A cysteine, the only one in its chain, lay on a strand of the DUF304 domain-containing protein, in a patch rich in alanine and glycine and bordered by charged side chains. This patch was the target of a 118-residue nanobody.

Target sequence: MSDLSWPAARIVGRTAIRGYLELGDSHLRFRPAGLAAKMQGAPFAVQLRHLAGAGVVETTGLLRRGKHRLCVTLGDASEQVFDVSRPDEVAAAIRERIPGGAA

Starting nanobody sequence: QVQLQESGGGLVQPGGSLRLSCAASGSISNINLIGWYRQVPGKERELVATITRGGITNFADSARGRFTISRGNAKNTVYLQMNNLKPEDTAVYYCWSLVWGRGMSNTWGQGTQVTVSS

Modelled complex:
Amino acid sequence: MSDLSWPAARIVGRTAIRGYLELGDSHLRFRPAGLAAKMQGAPFAVQLRHLAGAGVVETTGLLRRGKHRLCVTLGDASEQVFDVSRPDEVAAAIRERIPGGAA
Amino acid sequence: QVQLQESGGGLVQPGGSLRLSCAASGSISNINLIGWYRQVPGKERELVATITRGGITNFADSARGRFTISRGNAKNTVYLQMNNLKPEDTAVYYCWSLVWGRGMSNTWGQGTQVTVSS
């Protein structure tokens, strides 16, 4: 029943929106913080039962190579990408809470 | 490695039905999401239907209400039941899976042709 929270940046196209990634009992949320919240407005939220999985992806083709980011996959095959410290640990925490399991 | 093999495609008249099958083999415990895409020549592949490990399904608008997706008893087979087929459903249908490994990657079957024509 304990919520988890990590400082994170949500990657939307070429934009990185700083804020917090929050993991509860039934949902995964991204809460934009500060100026990003004012400029972008929209939080992200999804019920855990609609997630397919979570893992780490390597960003290529960007100005900086070798960057590892958290990737969360939804049941409609869409993806959400986050910059977060220790993305493998965050991915594992998310996977543990997905109903029906994830790899 | 995950391998996907489709079957069940063919020629059918408008209003007819087909059932596609996808047999997954290899490291199937690494599959996060499995389902079907289709491709009309000259267009991008488009999602048709998916099913999660927990059994949650998603459908493209064009398929919703006419198609169903399910898993077989052993959970290594996925079926796409297509009813009330229309000429615009004509495409190559690919079984597809999202596989976790070193990062997330797509795995595709070889495709099976579905043709809906009078």

All structures and binding outcomes described here were predicted by computer, and none was measured. Numbering runs sequentially along each chain rather than by an antibody scheme, and residues belong to the nanobody unless assigned to the target.

The starting design, the first baseline, used all three binding loops. Leu33 in CDR1 rested against target Ala52, Gly75 and Ala77. Thr50 and Asn58 in CDR2 hydrogen-bonded to the backbone of target Gly75, while Trp96, Leu98, Trp100 and Met104 in CDR3 lay along the target's strands.

Round 1 combined Leu33Asn, Asn58Gln and Gly103Asn, and predicted affinity relative to the baseline fell steeply. The variant could not be placed reliably, so its contacts were unknown. A polar amide plausibly suited the small, nonpolar residues around Leu33 poorly, but lengthening Asn58 could also have disturbed its hydrogen bond.

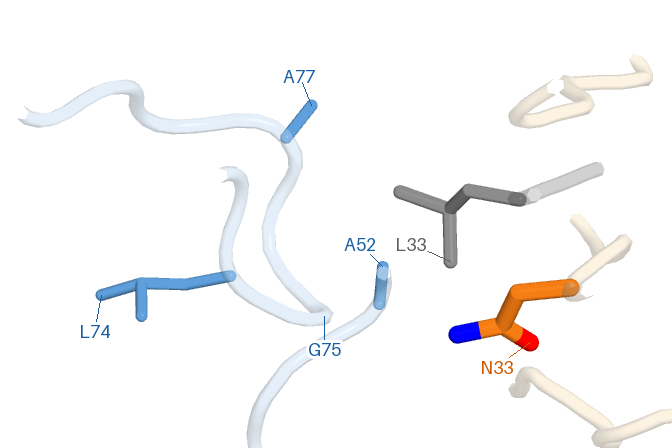
Leu33Asn beside target Ala52, Leu74, Gly75 and Ala77, with the old side chain gray, the new one orange and target residues blue. Here and below, any dashes link polar atoms that lie close in one sampled model; the description keeps to bonds found in a majority of the models.

Round 2 made Asn32Asp and Gly103Tyr, and the variant, modelled with the target, was seemingly a stronger binder. Gly103 in CDR3 had only grazed target Val56, whereas tyrosine packed against target Val56 and His68 and hydrogen-bonded to the histidine. In CDR1, Asp32 kept just one of the asparagine's faint contacts, with target Ala52. A ring bearing a hydroxyl suits such mixed nonpolar and polar neighbours, although either edit could have contributed. Both entered the baseline.

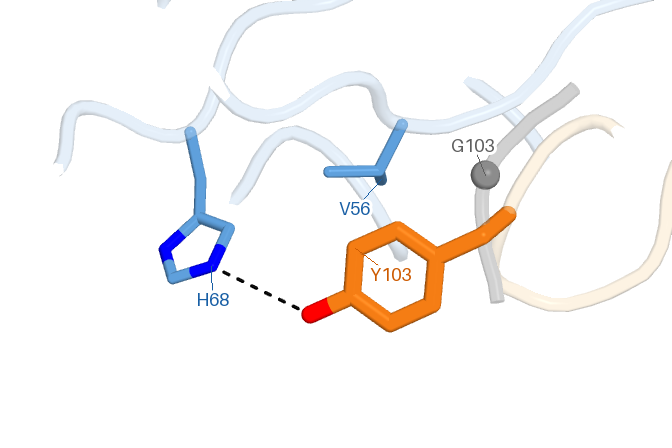
Gly103Tyr with target Val56 and His68.

In round 3, Leu33Trp, Arg53Leu and Gly54Asn were predicted to compromise affinity severely. No dependable complex emerged. Tryptophan may have been too bulky for the leucine's place, though the CDR2 edits also altered residues lying against the target's loop from Pro99 to Gly101.

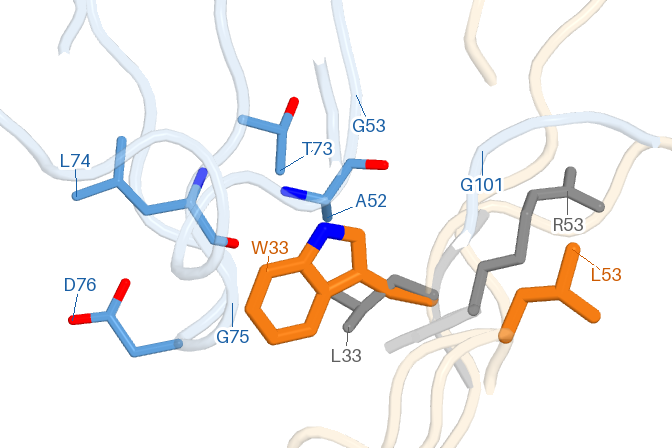
Leu33Trp and Arg53Leu laid onto the baseline pose, near target Ala52, Gly75 and Gly101.

Had the round 4 edits Ile28Val, Ile56Val and Tyr103Gly gone ahead, the baseline would have been roughly matched in predicted binding. Position 28 had no steady contact either way, and Val56 brushed target Arg49 and His50 as isoleucine had. Glycine gave up the tyrosine's packing and hydrogen bond, so the level result cautioned against crediting round 2 to tyrosine alone. The baseline was kept.

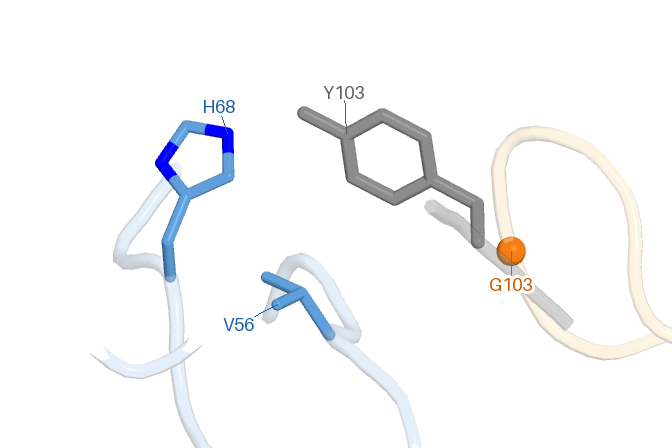
Tyr103Gly with target Val56 and His68.

For the Thr50Ser and Tyr103Gln variant of round 5, computed affinity fell. Serine preserved the hydrogen bond to the backbone of target Gly75, but glutamine found no steady partner in place of target Val56 and His68. Since the ring had been removed without evident cost in round 4, the loss of threonine's methyl group may also have mattered.

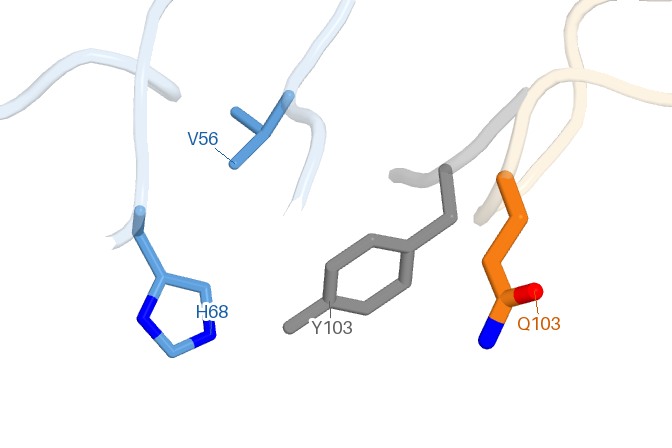
Tyr103Gln with target Val56 and His68.

Round 6 paired Leu33Tyr with Gly101Asn, and the modelled variant appeared a far weaker binder. Its position on the target was unresolved. Gly101 in CDR3 had made no steady contact, so crowding by a ring at position 33 was the simpler inference, although replacing a glycine can also reshape a loop.

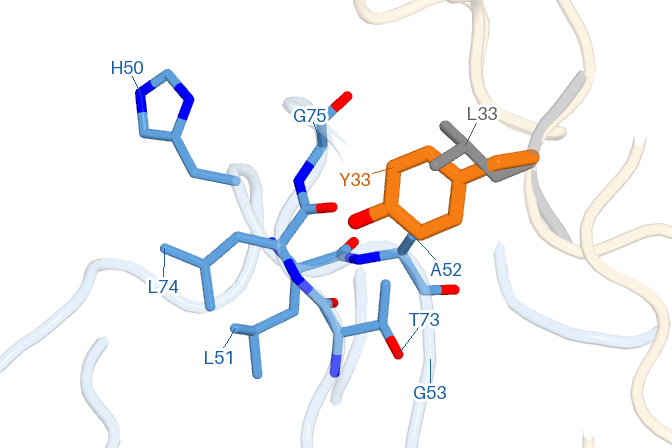
Leu33Tyr laid onto the baseline pose, near target Ala52, Thr73, Leu74 and Gly75.

In round 7, Ile56Ser and Gly101Val lowered predicted affinity. Ser56 in CDR2 turned a light touch into a hydrogen bond with the backbone of target Arg49, and Val101, like the glycine, made no lasting contact. The unedited Tyr103, however, lost its hold on target Val56 and His68. Branched valine allows fewer backbone shapes than glycine and may have shifted CDR3.

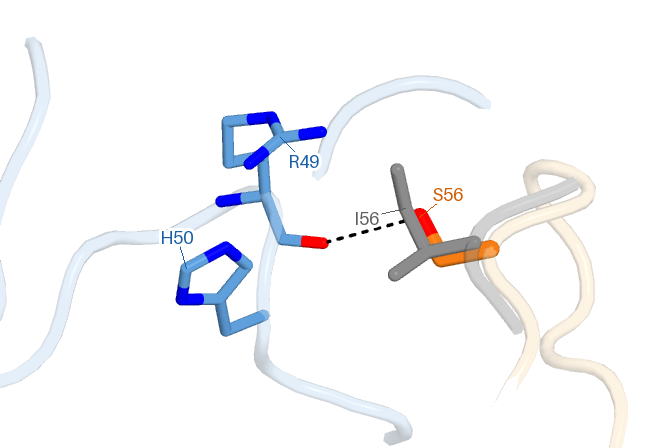
Ile56Ser with target Arg49 and His50.

With Asp32Ala and Tyr103Glu in round 8, the variant was expected to match the baseline as a binder. Ala32 remained at the fringe of the interface. Glu103 surrendered the tyrosine's contacts and sat near target Glu58, a normally unfavorable pairing of like charges. New packing between Trp100 and target Ala103 may have compensated. Neither edit was carried forward.

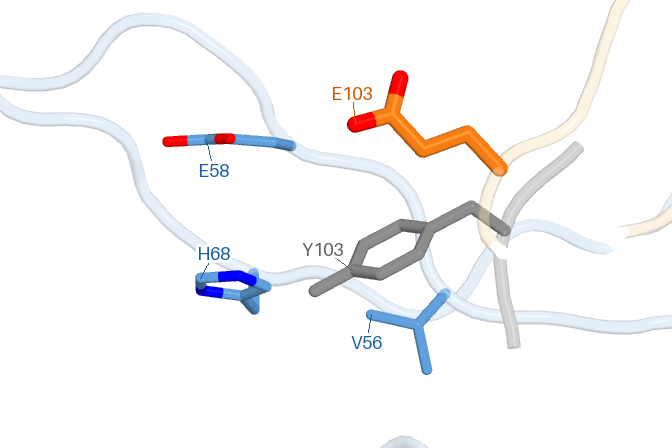
Tyr103Glu with target Val56, Glu58 and His68.

Round 9 introduced Ile56Leu, Leu98Asp and Tyr103Lys, and predicted affinity dropped far below the baseline. No trustworthy pose was found. Leu98 had packed against target Thr73, and burying an aspartate there would probably have stripped water from a charge without supplying a partner. That cost could not be separated from the other edits.

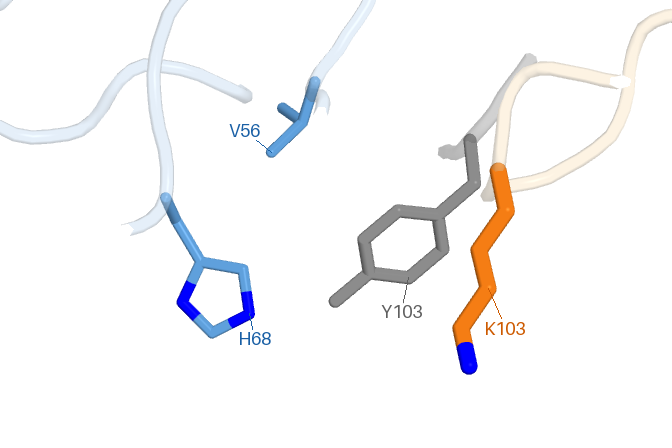
Tyr103Lys laid onto the baseline pose, with target Val56 and His68.

The Gly54Tyr and Tyr103Trp variant of round 10 was, as modelled, a much weaker binder. Where Gly54 had skimmed the surface, tyrosine packed against target Ile98, Pro99 and Gly100 and hydrogen-bonded to the proline's backbone. Trp103 retained the packing on target Val56 and His68 but lacked the hydrogen bond. These contacts did not explain so large a loss.

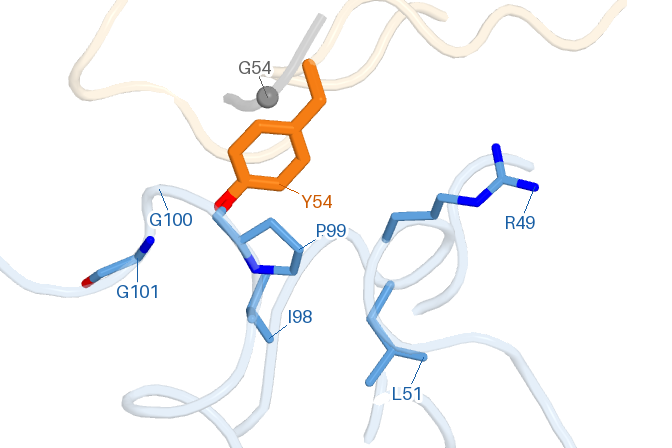
Gly54Tyr with target Arg49, Ile98, Pro99 and Gly100.

In round 11, Arg53Thr, Gly54Thr and Trp100Asp greatly reduced computed affinity. The variant had no reliable placement. In the baseline, Trp100 covered the target strand from Gly53 to Val57, touched target Cys71 and hydrogen-bonded to target Thr73. A small, charged aspartate seemed a poor substitute for that broad ring, although the CDR2 edits may have shared responsibility.

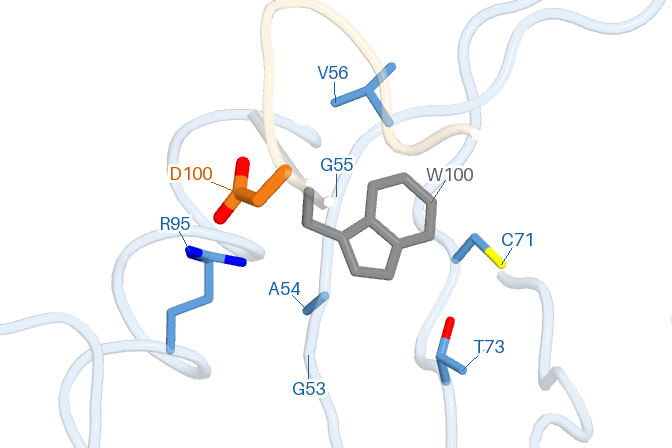
Trp100Asp laid onto the baseline pose, near target Gly53 to Val56, Cys71, Thr73 and Arg95.

Had Asp32Ser, Arg53Ile and Tyr103Lys gone ahead in round 12, the baseline would have been by far the better predicted binder. Ser32 still grazed target Ala52, but Ile53 only brushed target Gly100 and Gly101, where arginine had packed against the latter. Lys103 made no steady contact. Loosening CDR2 and CDR3 together was a plausible cause.

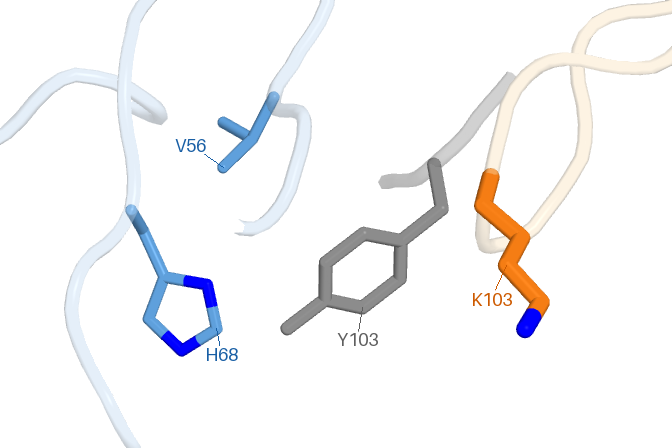
Tyr103Lys with target Val56 and His68.

For Asp32Gly, Arg53Ser and Gly54Ser in round 13, predicted affinity declined. Position 32 stayed marginal, and Ser53 exchanged the arginine's packing for faint contacts along the target's loop. Ser54 gained packing against target Arg49 and Pro99 and a hydrogen bond to the backbone of that arginine. As in round 10, added contacts at position 54 did not ensure a better design.

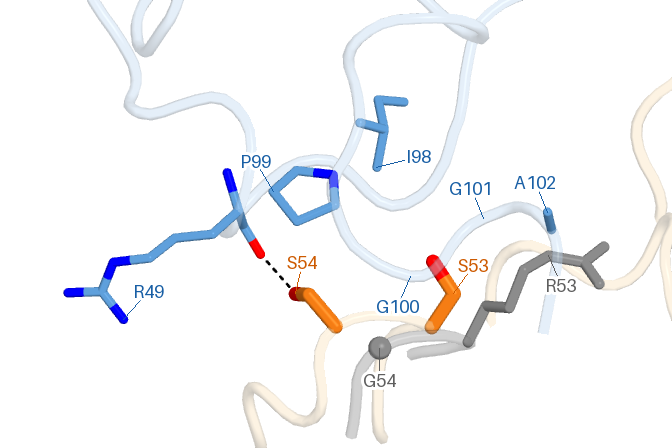
Arg53Ser and Gly54Ser with target Arg49 and Ile98 to Ala102.

Round 14 brought Asp32Gln, Leu33Phe and Arg102Lys, and the modelled variant was seemingly a far weaker binder. Its contacts could not be assigned. Arg102 in CDR3 had formed a salt bridge with target Asp88 and a backbone hydrogen bond with target Val56. Lysine at least conserved the charge, so suspicion fell mainly on another aromatic ring at position 33.

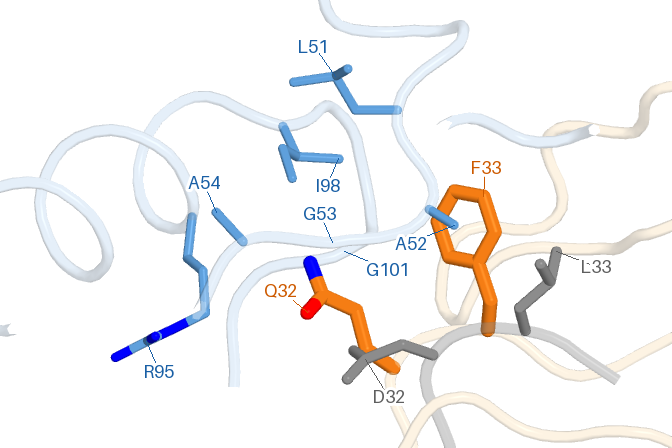
Leu33Phe and Asp32Gln near target Ala52, Gly53, Ala54 and Arg95.

In round 15, Leu33Phe, Thr50Ser and Arg53Thr were predicted to impair affinity heavily, and the pose was again uncertain. Leu33 and Thr50 had both met target Gly75, and Arg53 had met target Gly101. Each edit had already appeared in a losing combination, so none could be singled out.

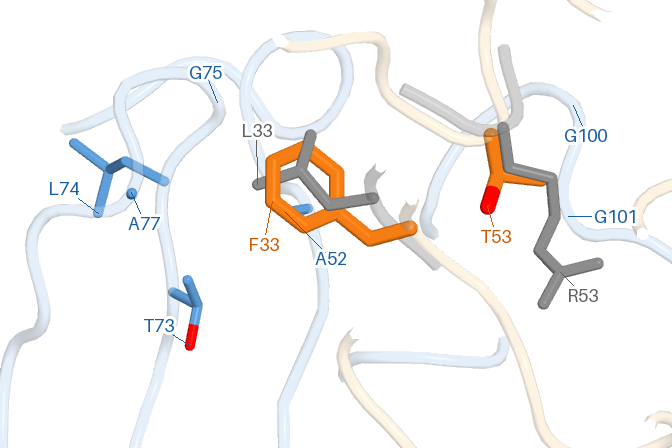
Leu33Phe and Arg53Thr near target Ala52, Gly75, Ala77 and Gly101.

With Asn30Ser, Arg102Lys and Asn106Lys in round 16, the baseline was outperformed in predicted binding. Position 30 had no steady contact before or after. Lys102 lost the arginine's salt bridge and backbone hydrogen bond and merely grazed target Val56, but Lys106 in CDR3, replacing an unengaged asparagine, formed a salt bridge with target Glu79. That new charge pair was the likeliest source of the gain. All three edits joined the baseline.

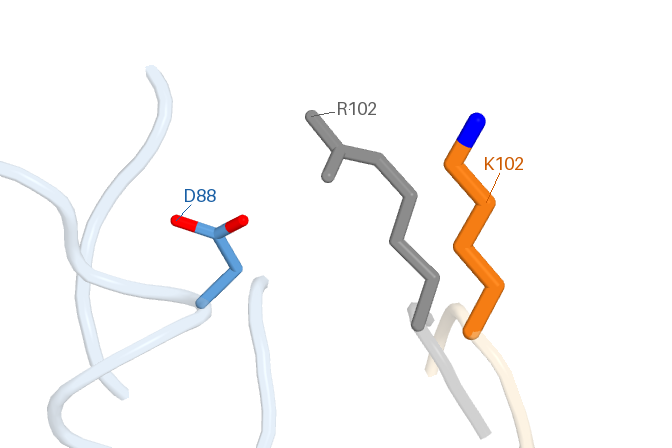
Arg102Lys with target Asp88.

For Ile28Thr, Ile56Val and Met104Leu in round 17, predicted affinity rose. Thr28 made no steady contact, and Val56 only brushed target Arg49. Met104 had by then been lying against target Glu79, whereas leucine packed against target Gly55, Val57 and Cys71, with a hydrogen bond between its backbone and that of target Val56. Trp100 left target Gly53 to Gly55 for target Arg95, and Asp32 settled against target Ala52. A compact, branched side chain plausibly suited this nonpolar stretch of strand. The three edits were carried forward together.

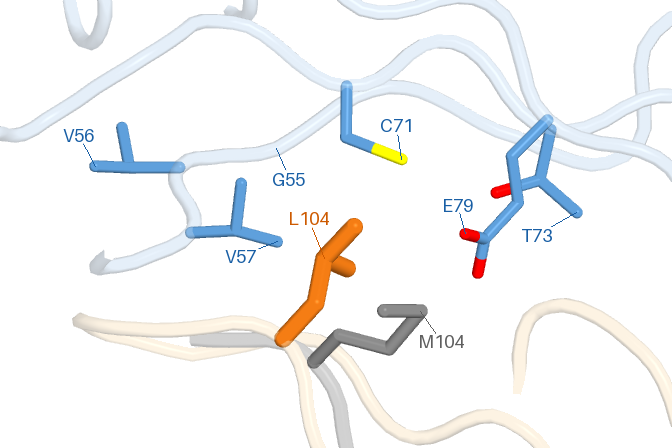
Met104Leu with target Gly55, Val56, Val57, Cys71 and Glu79.

The Leu33Ala and Leu104Met variant of round 18 appeared, in the modelled complex, a much weaker binder. Methionine kept the backbone hydrogen bond and similar packing, trading target Val57 for Ala54. Alanine, however, lost target Gly75 and Ala77 and scarcely reached target Ala52, on which Leu98 now packed while Asp32 no longer did. Shortening position 33 therefore seemed the main cause.

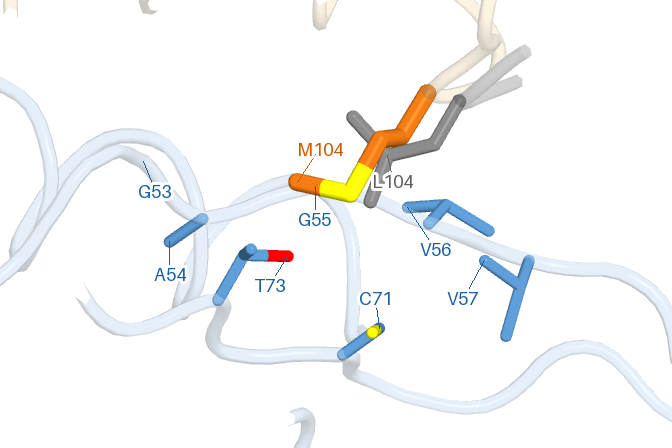
Leu104Met with target Gly53 to Val57, Cys71 and Thr73.

In round 19, Leu33Thr, Gly54Thr and Asn58His sharply compromised predicted affinity, leaving no credible pose. Threonine is shorter and more polar than leucine and may have filled position 33 poorly. Added bulk near target Pro99, or disturbance of Asn58's packing against target Asp76, could have contributed.

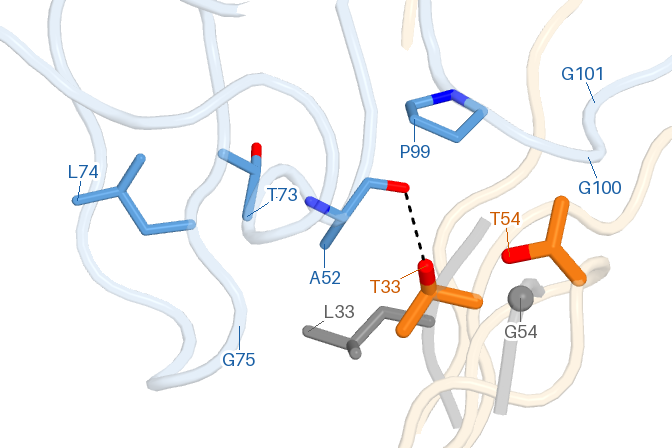
Leu33Thr and Gly54Thr near target Ala52, Gly75, Pro99 and Gly100.

The best design overall was the baseline from round 17, predicted to bind far better than the start and modelled with a confident interface. It carried Ile28Thr, Asn30Ser, Asn32Asp, Ile56Val, Arg102Lys, Gly103Tyr, Met104Leu and Asn106Lys.

Final nanobody sequence: QVQLQESGGGLVQPGGSLRLSCAASGSTSSIDLIGWYRQVPGKERELVATITRGGVTNFADSARGRFTISRGNAKNTVYLQMNNLKPEDTAVYYCWSLVWGKYLSKTWGQGTQVTVSS

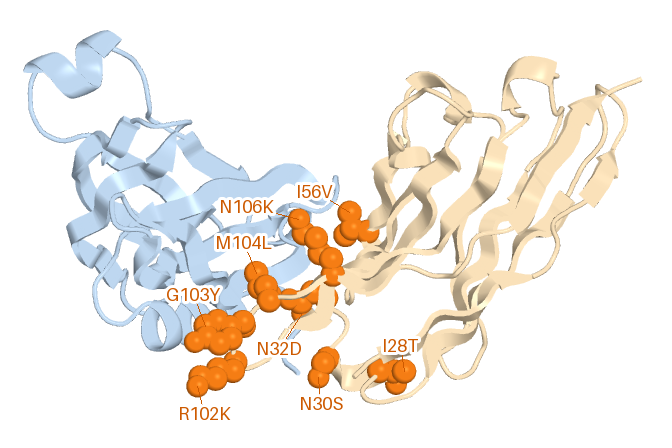
The whole final complex, with the target pale blue, the nanobody pale orange and side chains that differ from the start as orange spheres.

Against this target, the predictions favored nonpolar side chains of fitting size over the strands and the adjoining loop. Leucine at position 33 covered target Ala52, Gly75 and Ala77, and leucine at 104 covered target Gly55, Val57 and Cys71, with further packing from Trp96, Leu98 and Trp100. Around these, the favored design had matched polar partners: Thr50 for the backbone of target Gly75, Asp32 in a salt bridge with target Arg95, and Lys106 in another with target Glu79. Tyrosine suited position 103, beside target Val56 and His68, although some combinations did as well without it.

The predictions most consistently disfavored designs that made position 33 aromatic, smaller or polar. They also went against those that put aspartate at 98 or 100, or replaced Arg53, Gly54 or Gly101. Because edits always came in groups, these preferences remained inferences, but they pointed toward preserving the nonpolar core and those loop glycines while pairing charges at the rim.